# Side-chain edits in a nanobody against an LprI-like domain

The target was a lysozyme inhibitor LprI-like N-terminal domain-containing protein from a Candidatus Rokubacteria bacterium, possibly represented here by a single domain.

Target sequence: MTFMWMVGFAMFPAVVSAADVCKDSKTTPDMNQCLSDQITLAEKELAKYLEESRRRVANDSRTLAEFEKAQKARVAFRDAHCGTIYQYWAQGSVRGAIAGSCFLRLTRRRTHDLLDADLTYVDTTPPILPEPKLSENDK

The binder was a 113-residue nanobody, numbered sequentially along its chain.

Starting sequence: QVQLQESGGGLVQPGGSLRLSCAASGTDGPLLIAGWYRQAPGKERELVASIGFETIIKYAESVEGRFTISRDNVKNTLYLQMNSLKPEDTAMYYCRDEFFESWGQGTQVTVSS

Structure prediction before any mutation:
Amino acid sequence: MTFMWMVGFAMFPAVVSAADVCKDSKTTPDMNQCLSDQITLAEKELAKYLEESRRRVANDSRTLAEFEKAQKARVAFRDAHCGTIYQYWAQGSVRGAIAGSCFLRLTRRRTHDLLDADLTYVDTTPPILPEPKLSENDK
Amino acid sequence: QVQLQESGGGLVQPGGSLRLSCAASGTDGPLLIAGWYRQAPGKERELVASIGFETIIKYAESVEGRFTISRDNVKNTLYLQMNSLKPEDTAMYYCRDEFFESWGQGTQVTVSS
């Protein structure tokens, strides 16, 4: 009986990214609504991993300060990068969807990077939180 | 669709202050890219201030230093604090969600002695 594997297998979240879920949207408003929903979910997921990362270093004020500095830099980069994309498409009706996809991708990438760098034990202890799946659109 | 409702406009003397609010409903997500526009009689609607994602803030040159855009993601509300108001600030002010390309109905600001 591999109940841990079946639970960890969690057939539920399907390995499909939010961008893949939105690929079948038929209109720009439908795409934008789908992306808004997926961004909300991705930000909630990121918040969980950020809180756990903070908890792991809570007793080390210098490490916590550097962690918060890195988080601020990540937010500034995401905003600038996705803002550039929004500006490039300023005349297009899909600029919200393109910039939103950028925002979603970078938010999910940050969650994955937190798990890979900050929440993964080097001693082969299983991660505290499951590793988020990345699609080709998220890489 | 997101629905936007502006409030806080009114009549004020030159040099006075007003705070505009724009409440968003119809979505649980944050206002990713949003802004305030204004339209004076006989003129085209113009951007006054915008806020992009969390950190990107831009102002029209005519209002920089006097107006402040901000947002409260818990209340899903966009704000425009307008200080040192001038007669040329008289206009209908509109909130826009740039991501959904939705407009509010507008709120009138009149600066007159």
């Amino acid at each position: 009986m591999t109940f841990m594997w079946m639970v960890g297998f969690a057939m539920f979240p399907a390995v499909v990214s939010a961008a893949d879920v939105c690929k079948d949207s038929k209109t720009t408003p439908d795409m934008n609504q789908c992306l808004s929903d997926q961004i909300t979910l991705a930000e909630k997921e990121l918040a969980k991993y950020l809180e756990e990362s903070r908890r792991r270093v809570a007793n080390d004020s210098r490490t916590l300060a550097e962690f918060e500095k890195a988080q601020k830099a990540r937010v500034a980069f995401r905003d600038a990068h996705c803002g550039t994309i929004y500006q490039y498409w300023a005349q297009g009706s899909v600029r919200g969807a393109i910039a939103g996809s950028c925002f979603l991708r970078l938010t999910r990438r940050r969650t994955h990077d937190l798990l890979d760098a900050d929440l993964t034990y080097v001693d082969t202890t299983p991660p505290i939180l499951p590793e988020p799946k990345l699609s080709e659109n998220d890489k | 669709q997101v629905q936007l409702q502006e409030s806080g406009g009114g009549l004020v003397q030159p040099g006075g202050s007003l705070r505009l609010s724009c409440a968003a409903s119809g979505t649980d997500g944050p206002l990713l890219i949003a802004g305030w526009y204004r339209q004076a009689p006989g003129k085209e609607r113009e951007l006054v201030a915008s806020i992009g994602f969390e950190t990107i803030i831009k102002y029209a040159e005519s209002v920089e230093g006097r107006f402040t855009i901000s947002r409260d993601n818990v209340k899903n509300t966009l704000y425009l604090q307008m200080n040192s108001l001038k007669p040329e600030d008289t206009a209908m002010y509109y909130c826009r969600d740039e991501f959904f390309e939705s407009w509010g109905q507008g709120t009138q600001v009149t600066v007159s002695s």

The site was almost entirely helical, spanning target residues T28 to E43, V75 to Y86 and S93 to F103. It mixed hydrophobic side chains such as I39, Y86 and F103 with charged ones such as E43, R78 and D79. All structures and outcomes here are model predictions, untested by experiment.

Each variant was made from the working design, the best so far, and compared with it. Edits always name binder residues.

## L32→F/F53→N/I56→V

Binder L32 lay against target I39 and F103, F53 against D79, C82 and F103, and I56 against D79. The predicted consequence of L32→F/F53→N/I56→V was a loss in complex formation. No reliable pose emerged, so contacts could not explain the result, although a small polar asparagine might cover F103 poorly.

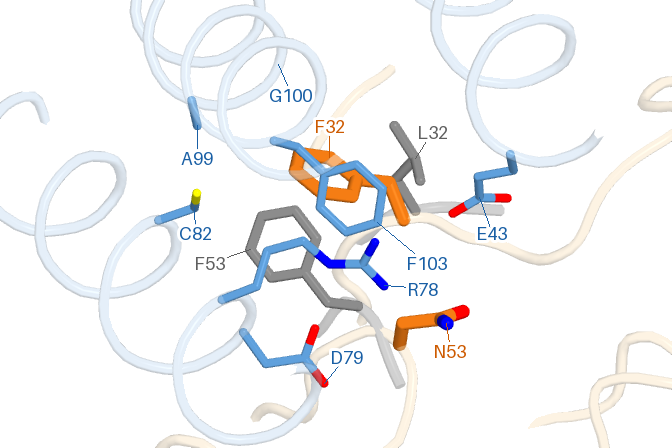
F53→N and L32→F near target D79, C82 and F103, with old side chains gray, new ones orange and target residues blue. In every panel, a dashed line is a polar contact in that particular model; the discussion ignores those that don't recur across predictions.

## D28→N/G52→L/F53→M

Binder D28 only grazed target T40, and G52 grazed D79, while F53 covered D79, C82 and F103. Edited by D28→N/G52→L/F53→M, the binder was predicted to bind more strongly, and this became the working design.

L52 reached target G83 and Y86, and M53 added A99 to the phenylalanine's contacts. N28 remained marginal, while binder P30 replaced L32 against target I39. Added hydrophobic packing was a plausible cause, though no edit was isolated.

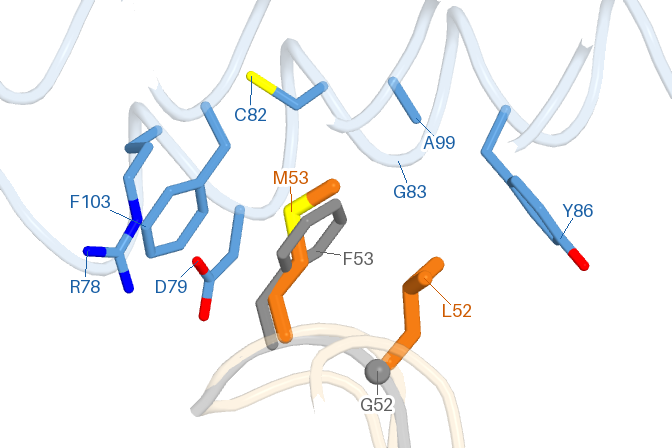
F53→M and G52→L beside target C82, G83, Y86, A99 and F103.

## M53→I/T55→M

Binder M53 rested on target D79, C82, A99 and F103. T55 packed against D79 and formed hydrogen bonds with it, including through the backbone. One would expect the M53→I/T55→M variant to bind far more weakly than the working design. Its placement was uncertain; branching at 53 or removal of the hydroxyl at 55 may have been responsible.

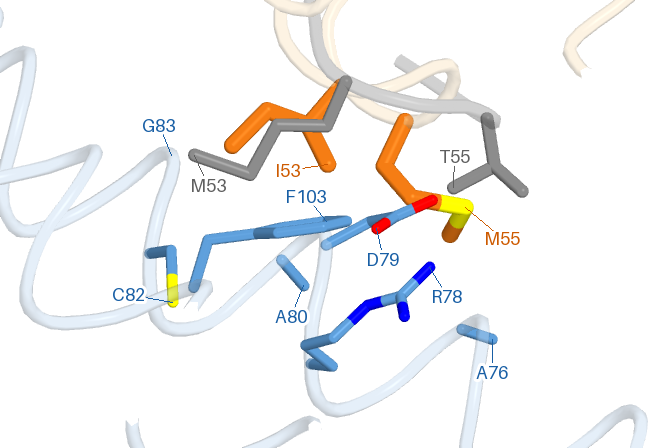
M53→I and T55→M near target D79, C82 and F103.

## L52→I/T55→S

Binder L52 touched target G83 and Y86, and T55 held D79. For L52→I/T55→S, the computed consequence was a large loss in binding.

I52 found no stable partner. S55 kept the hydrogen bonds to target D79 but not the packing, and binder E54 left target V75. Even conservative edits apparently could loosen this loop.

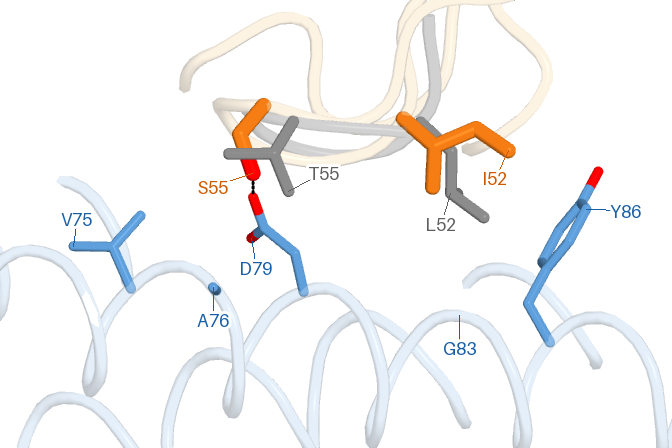
T55→S and L52→I with target V75, D79, G83 and Y86.

## E54→D/F99→S/F100→Y

Binder E54 touched target V75, formed a salt bridge with R78 and made a backbone hydrogen bond to D79. F99 lay on target N32 and G96, with a backbone hydrogen bond to N32, and F100 lay on N32, Q33 and S36. With E54→D/F99→S/F100→Y, the binder was predicted to bind much less strongly. The complex could not be modelled dependably, leaving the cause unresolved.

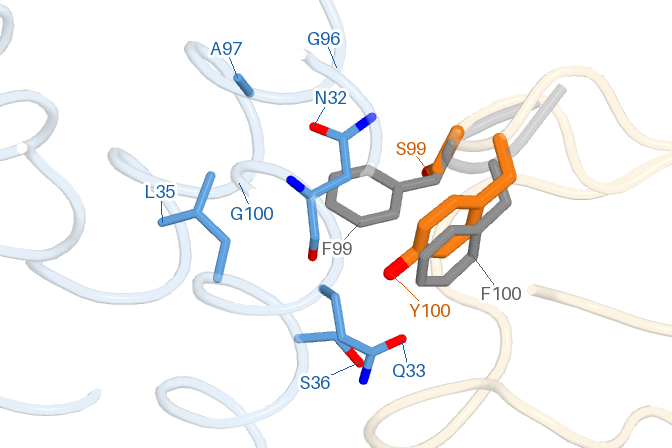
F99→S and F100→Y, laid onto the earlier pose, near target N32, Q33, S36 and G96.

## G26→E/T27→S/F99→G

Binder G26 brushed target Q33, T27 formed a hydrogen bond with S36, and F99 met N32 and G96. The G26→E/T27→S/F99→G variant was expected to bind far more weakly. It too lacked a trustworthy pose. Like the preceding variant, it removed hydrophobic bulk at 99, a possible shared cause.

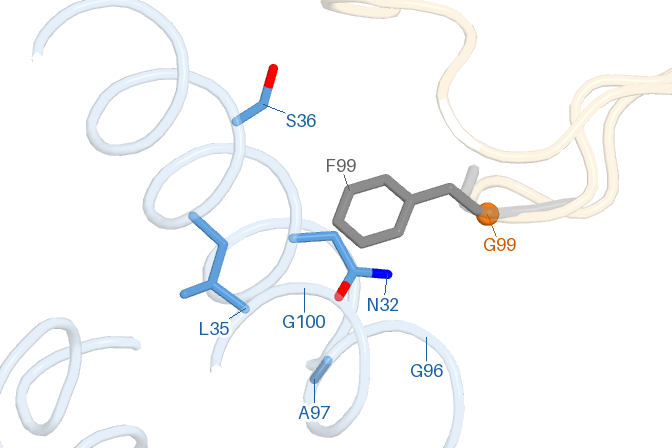
F99→G, laid onto the earlier pose, near target N32, L35 and G96.

## E54→S

Binder E54 engaged target V75, R78 and D79. The modelled effect of E54→S on complex formation was a loss.

S54 formed a hydrogen bond with target D79 but reached neither V75 nor R78, and binder T55 stopped packing on D79. The longer glutamate probably both supplied contacts and helped seat its neighbour.

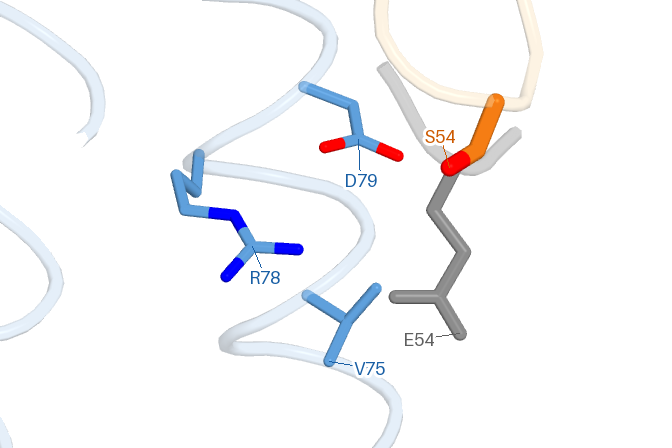
E54→S with target V75, R78 and D79.

## T27→Y/P30→K/L32→Q

Binder T27 was hydrogen-bonded to target S36, P30 sat on I39, and L32 sat on F103. After T27→Y/P30→K/L32→Q, the binder was predicted to bind less strongly.

K30 formed a salt bridge with target E43, but Y27 had no lasting contact and Q32 only skimmed I39, E43 and F103. The new charge pair apparently did not offset the lost packing and hydrogen bond.

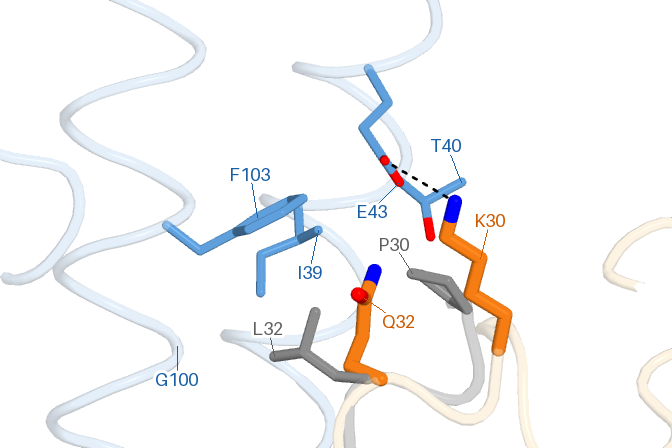
L32→Q and P30→K near target I39, E43 and F103.

## P30→R/K58→T

Binder P30 touched target I39, while K58 had no consistent partner. One would expect P30→R/K58→T to tighten binding, and the variant became the working design.

R30 formed a salt bridge with target E43, and T58 stayed out of contact. The gain came although binder T27 lost its bond to target S36, and binder E54 lost its bridge to R78 and approached the like-charged E43. Arginine was the likelier contributor, but was not tested alone.

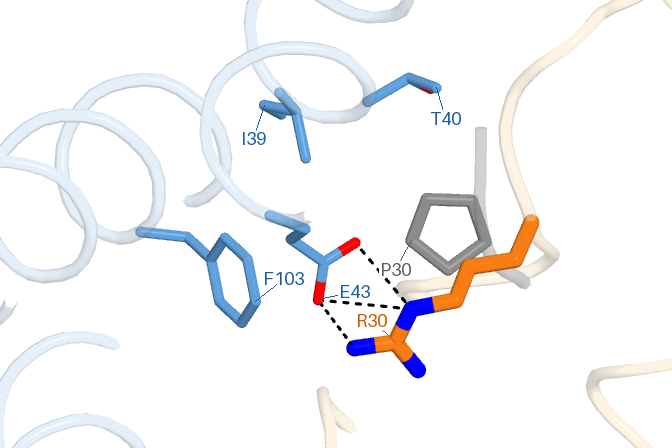
P30→R near target I39, T40, E43 and F103.

## F99→N/E101→Q

Binder F99 now packed against target N32, L35, S36, I39, G96 and G100, retaining its backbone bond to N32. E101 lay on target S93. The predicted consequence of F99→N/E101→Q was a large loss in binding.

The binder adopted a different pose, with N99 touching target P29 and hydrogen-bonding to N32, and Q101 scarcely reaching S93. A polar amide probably suited the phenylalanine's largely nonpolar surroundings poorly.

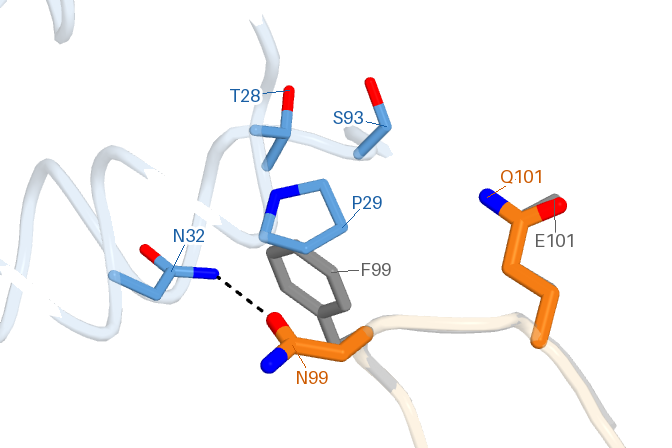
F99→N and E101→Q near target P29, N32 and S93, with the old binder laid onto the new pose.

## T55→R/E98→I

Binder T55 held target D79, and E98 formed a salt bridge with R95. Carrying T55→R/E98→I, the binder was predicted to bind much less strongly. No convincing pose was found to show why. Arginine can pair with aspartate, but may have been too long for the threonine's close fit.

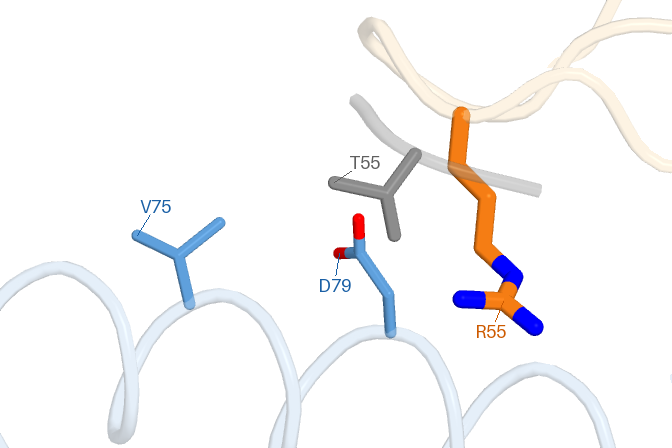
T55→R, laid onto the earlier pose, near target V75 and D79.

## N28→D

Binder N28 made only a glancing contact with target T40. The N28→D variant was expected to bind about as tightly as the working design, which was retained.

D28 was equally peripheral. Elsewhere, binder R30 approached the like-charged target R78, while binder E54 moved away from target E43. This reversal suggested that D28→N had contributed little to the earlier gain.

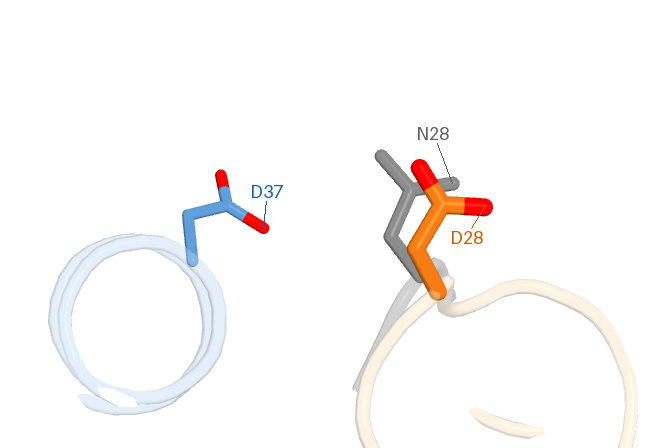
N28→D near target D37.

## F99→I

Binder F99 spanned target N32, L35, S36, I39, G96 and G100. The computed consequence of F99→I was a gain in complex formation, and the edit entered the working design.

I99 kept the backbone hydrogen bond to target N32 but not the ring's broad packing. Instead, binder L32 regained target I39 and binder I33 reached target A99. A smaller, still hydrophobic residue may have let CDR1 settle closer.

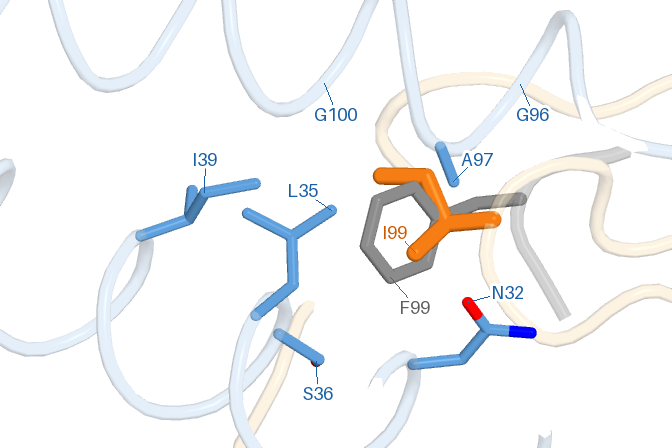
F99→I among target N32, L35, S36, I39 and G96.

## L52→I/F100→L

Binder L52 rested on target Y86, and F100 on Q33 and S36. Edited by L52→I/F100→L, the binder was predicted to bind about as strongly, and the working design stood.

I52 kept target Y86, and L100 covered N32, Q33 and S36, although binder E54 left target V75. An aromatic ring therefore seemed dispensable at 100. Tolerance of I52 here cast suspicion on T55→S in the earlier pair, though the backgrounds differed.

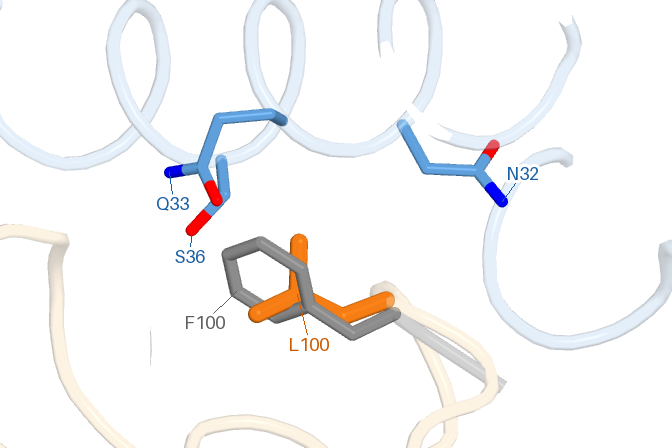
F100→L against target N32, Q33 and S36.

## L32→A/R96→E/F100→E

Binder L32 packed against target I39 and F103, R96 grazed S93, and F100 lay on Q33 and S36. One would expect the L32→A/R96→E/F100→E variant to bind far more weakly.

Neither A32 nor E96 held a contact. E100 kept the ring's partners and added a hydrogen bond to target S36, while binder N28 gained target D37 and binder I33 gained target G96. These additions seemingly could not compensate for lost hydrophobic cover or the added negative charge.

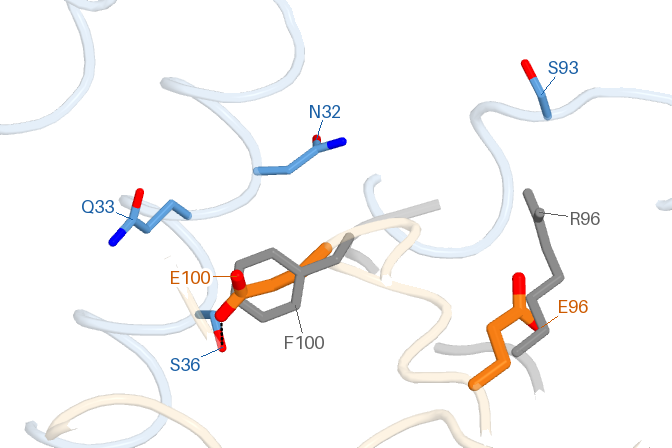
F100→E and R96→E near target Q33, S36 and S93.

## L32→I/M53→L/F100→Q

Binder L32 touched target I39 and F103, M53 touched D79, C82 and F103, and F100 touched Q33 and S36. For L32→I/M53→L/F100→Q, the modelled result was a large loss in binding.

I32 no longer reached target F103, and L53 no longer reached C82. Q100 kept the ring's partners, and binder I99 gained target G100. Shape around F103 probably mattered beyond hydrophobicity alone, though the polar Q100 may also have contributed.

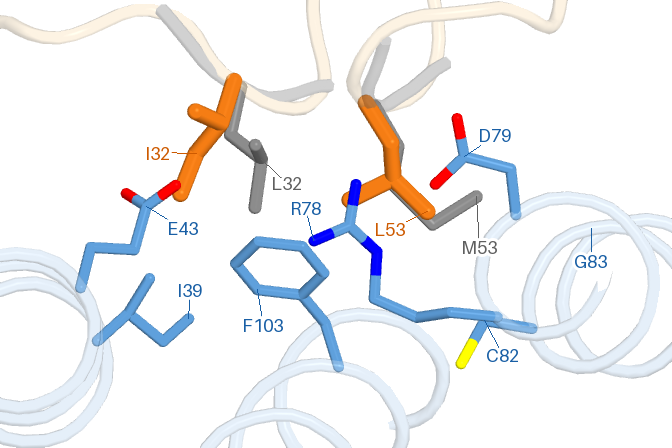
M53→L and L32→I around target I39, D79, C82 and F103.

## G29→L/E101→D

Binder G29 brushed target S36 and T40, and E101 brushed T28, N32, S93 and V94. With G29→L/E101→D, the binder was predicted to bind less strongly.

L29 found no steady partner, while D101 packed on target S93. Binder T27 and N28 gained hydrogen bonds to target Q33, S36 and D37, and binder E54 drew away from target E43. These favorable-looking changes did not explain the loss.

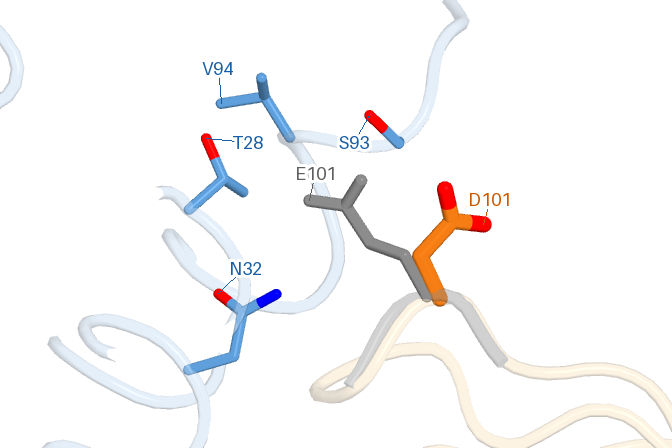
E101→D near target T28, N32, S93 and V94.

## The final design and what the target favored

The best design carried D28→N/P30→R/G52→L/F53→M/K58→T/F99→I. It was predicted to bind far better than the start, with a confidently modelled interface.

Final sequence: QVQLQESGGGLVQPGGSLRLSCAASGTNGRLLIAGWYRQAPGKERELVASILMETIITYAESVEGRFTISRDNVKNTLYLQMNSLKPEDTAMYYCRDEIFESWGQGTQVTVSS

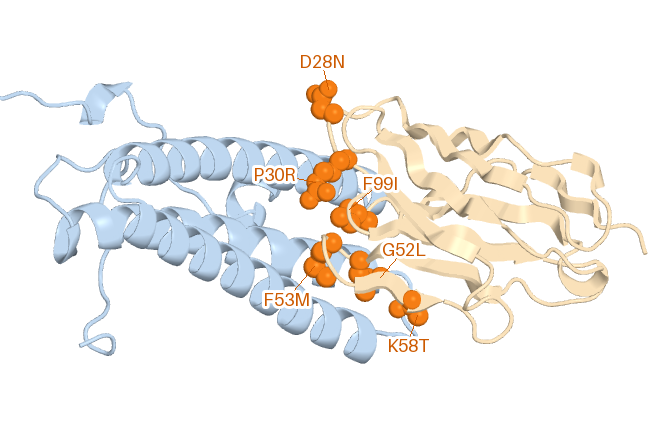
The final complex, with the target pale blue, the binder pale orange and side chains that differ from the start as orange spheres.

The predictions favored well-fitted hydrophobic packing: binder L32 on target I39 and F103, M53 on C82 and F103, I33 on Y86 and A99, and leucine or isoleucine at 52 on Y86. In CDR3, they favored isoleucine over phenylalanine at binder position 99, with its backbone bonded to target N32, and phenylalanine or leucine at 100 against Q33 and S36.

Among polar contacts, they favored binder R30 opposite target E43, and E54 and T55 gripping target D79, with I56 packed alongside. Binder E98 ended against target Y86, while position 28 accepted asparagine or aspartate.

The predictions argued against shortening binder E54 to serine. With less certainty, because those edits came in groups, they also disfavored replacing L32 or T55, putting asparagine, isoleucine or leucine at 53, and placing glycine or a small polar residue at 99. Extra hydrogen bonds at the rim did not rescue predicted binding when the central packing was lost.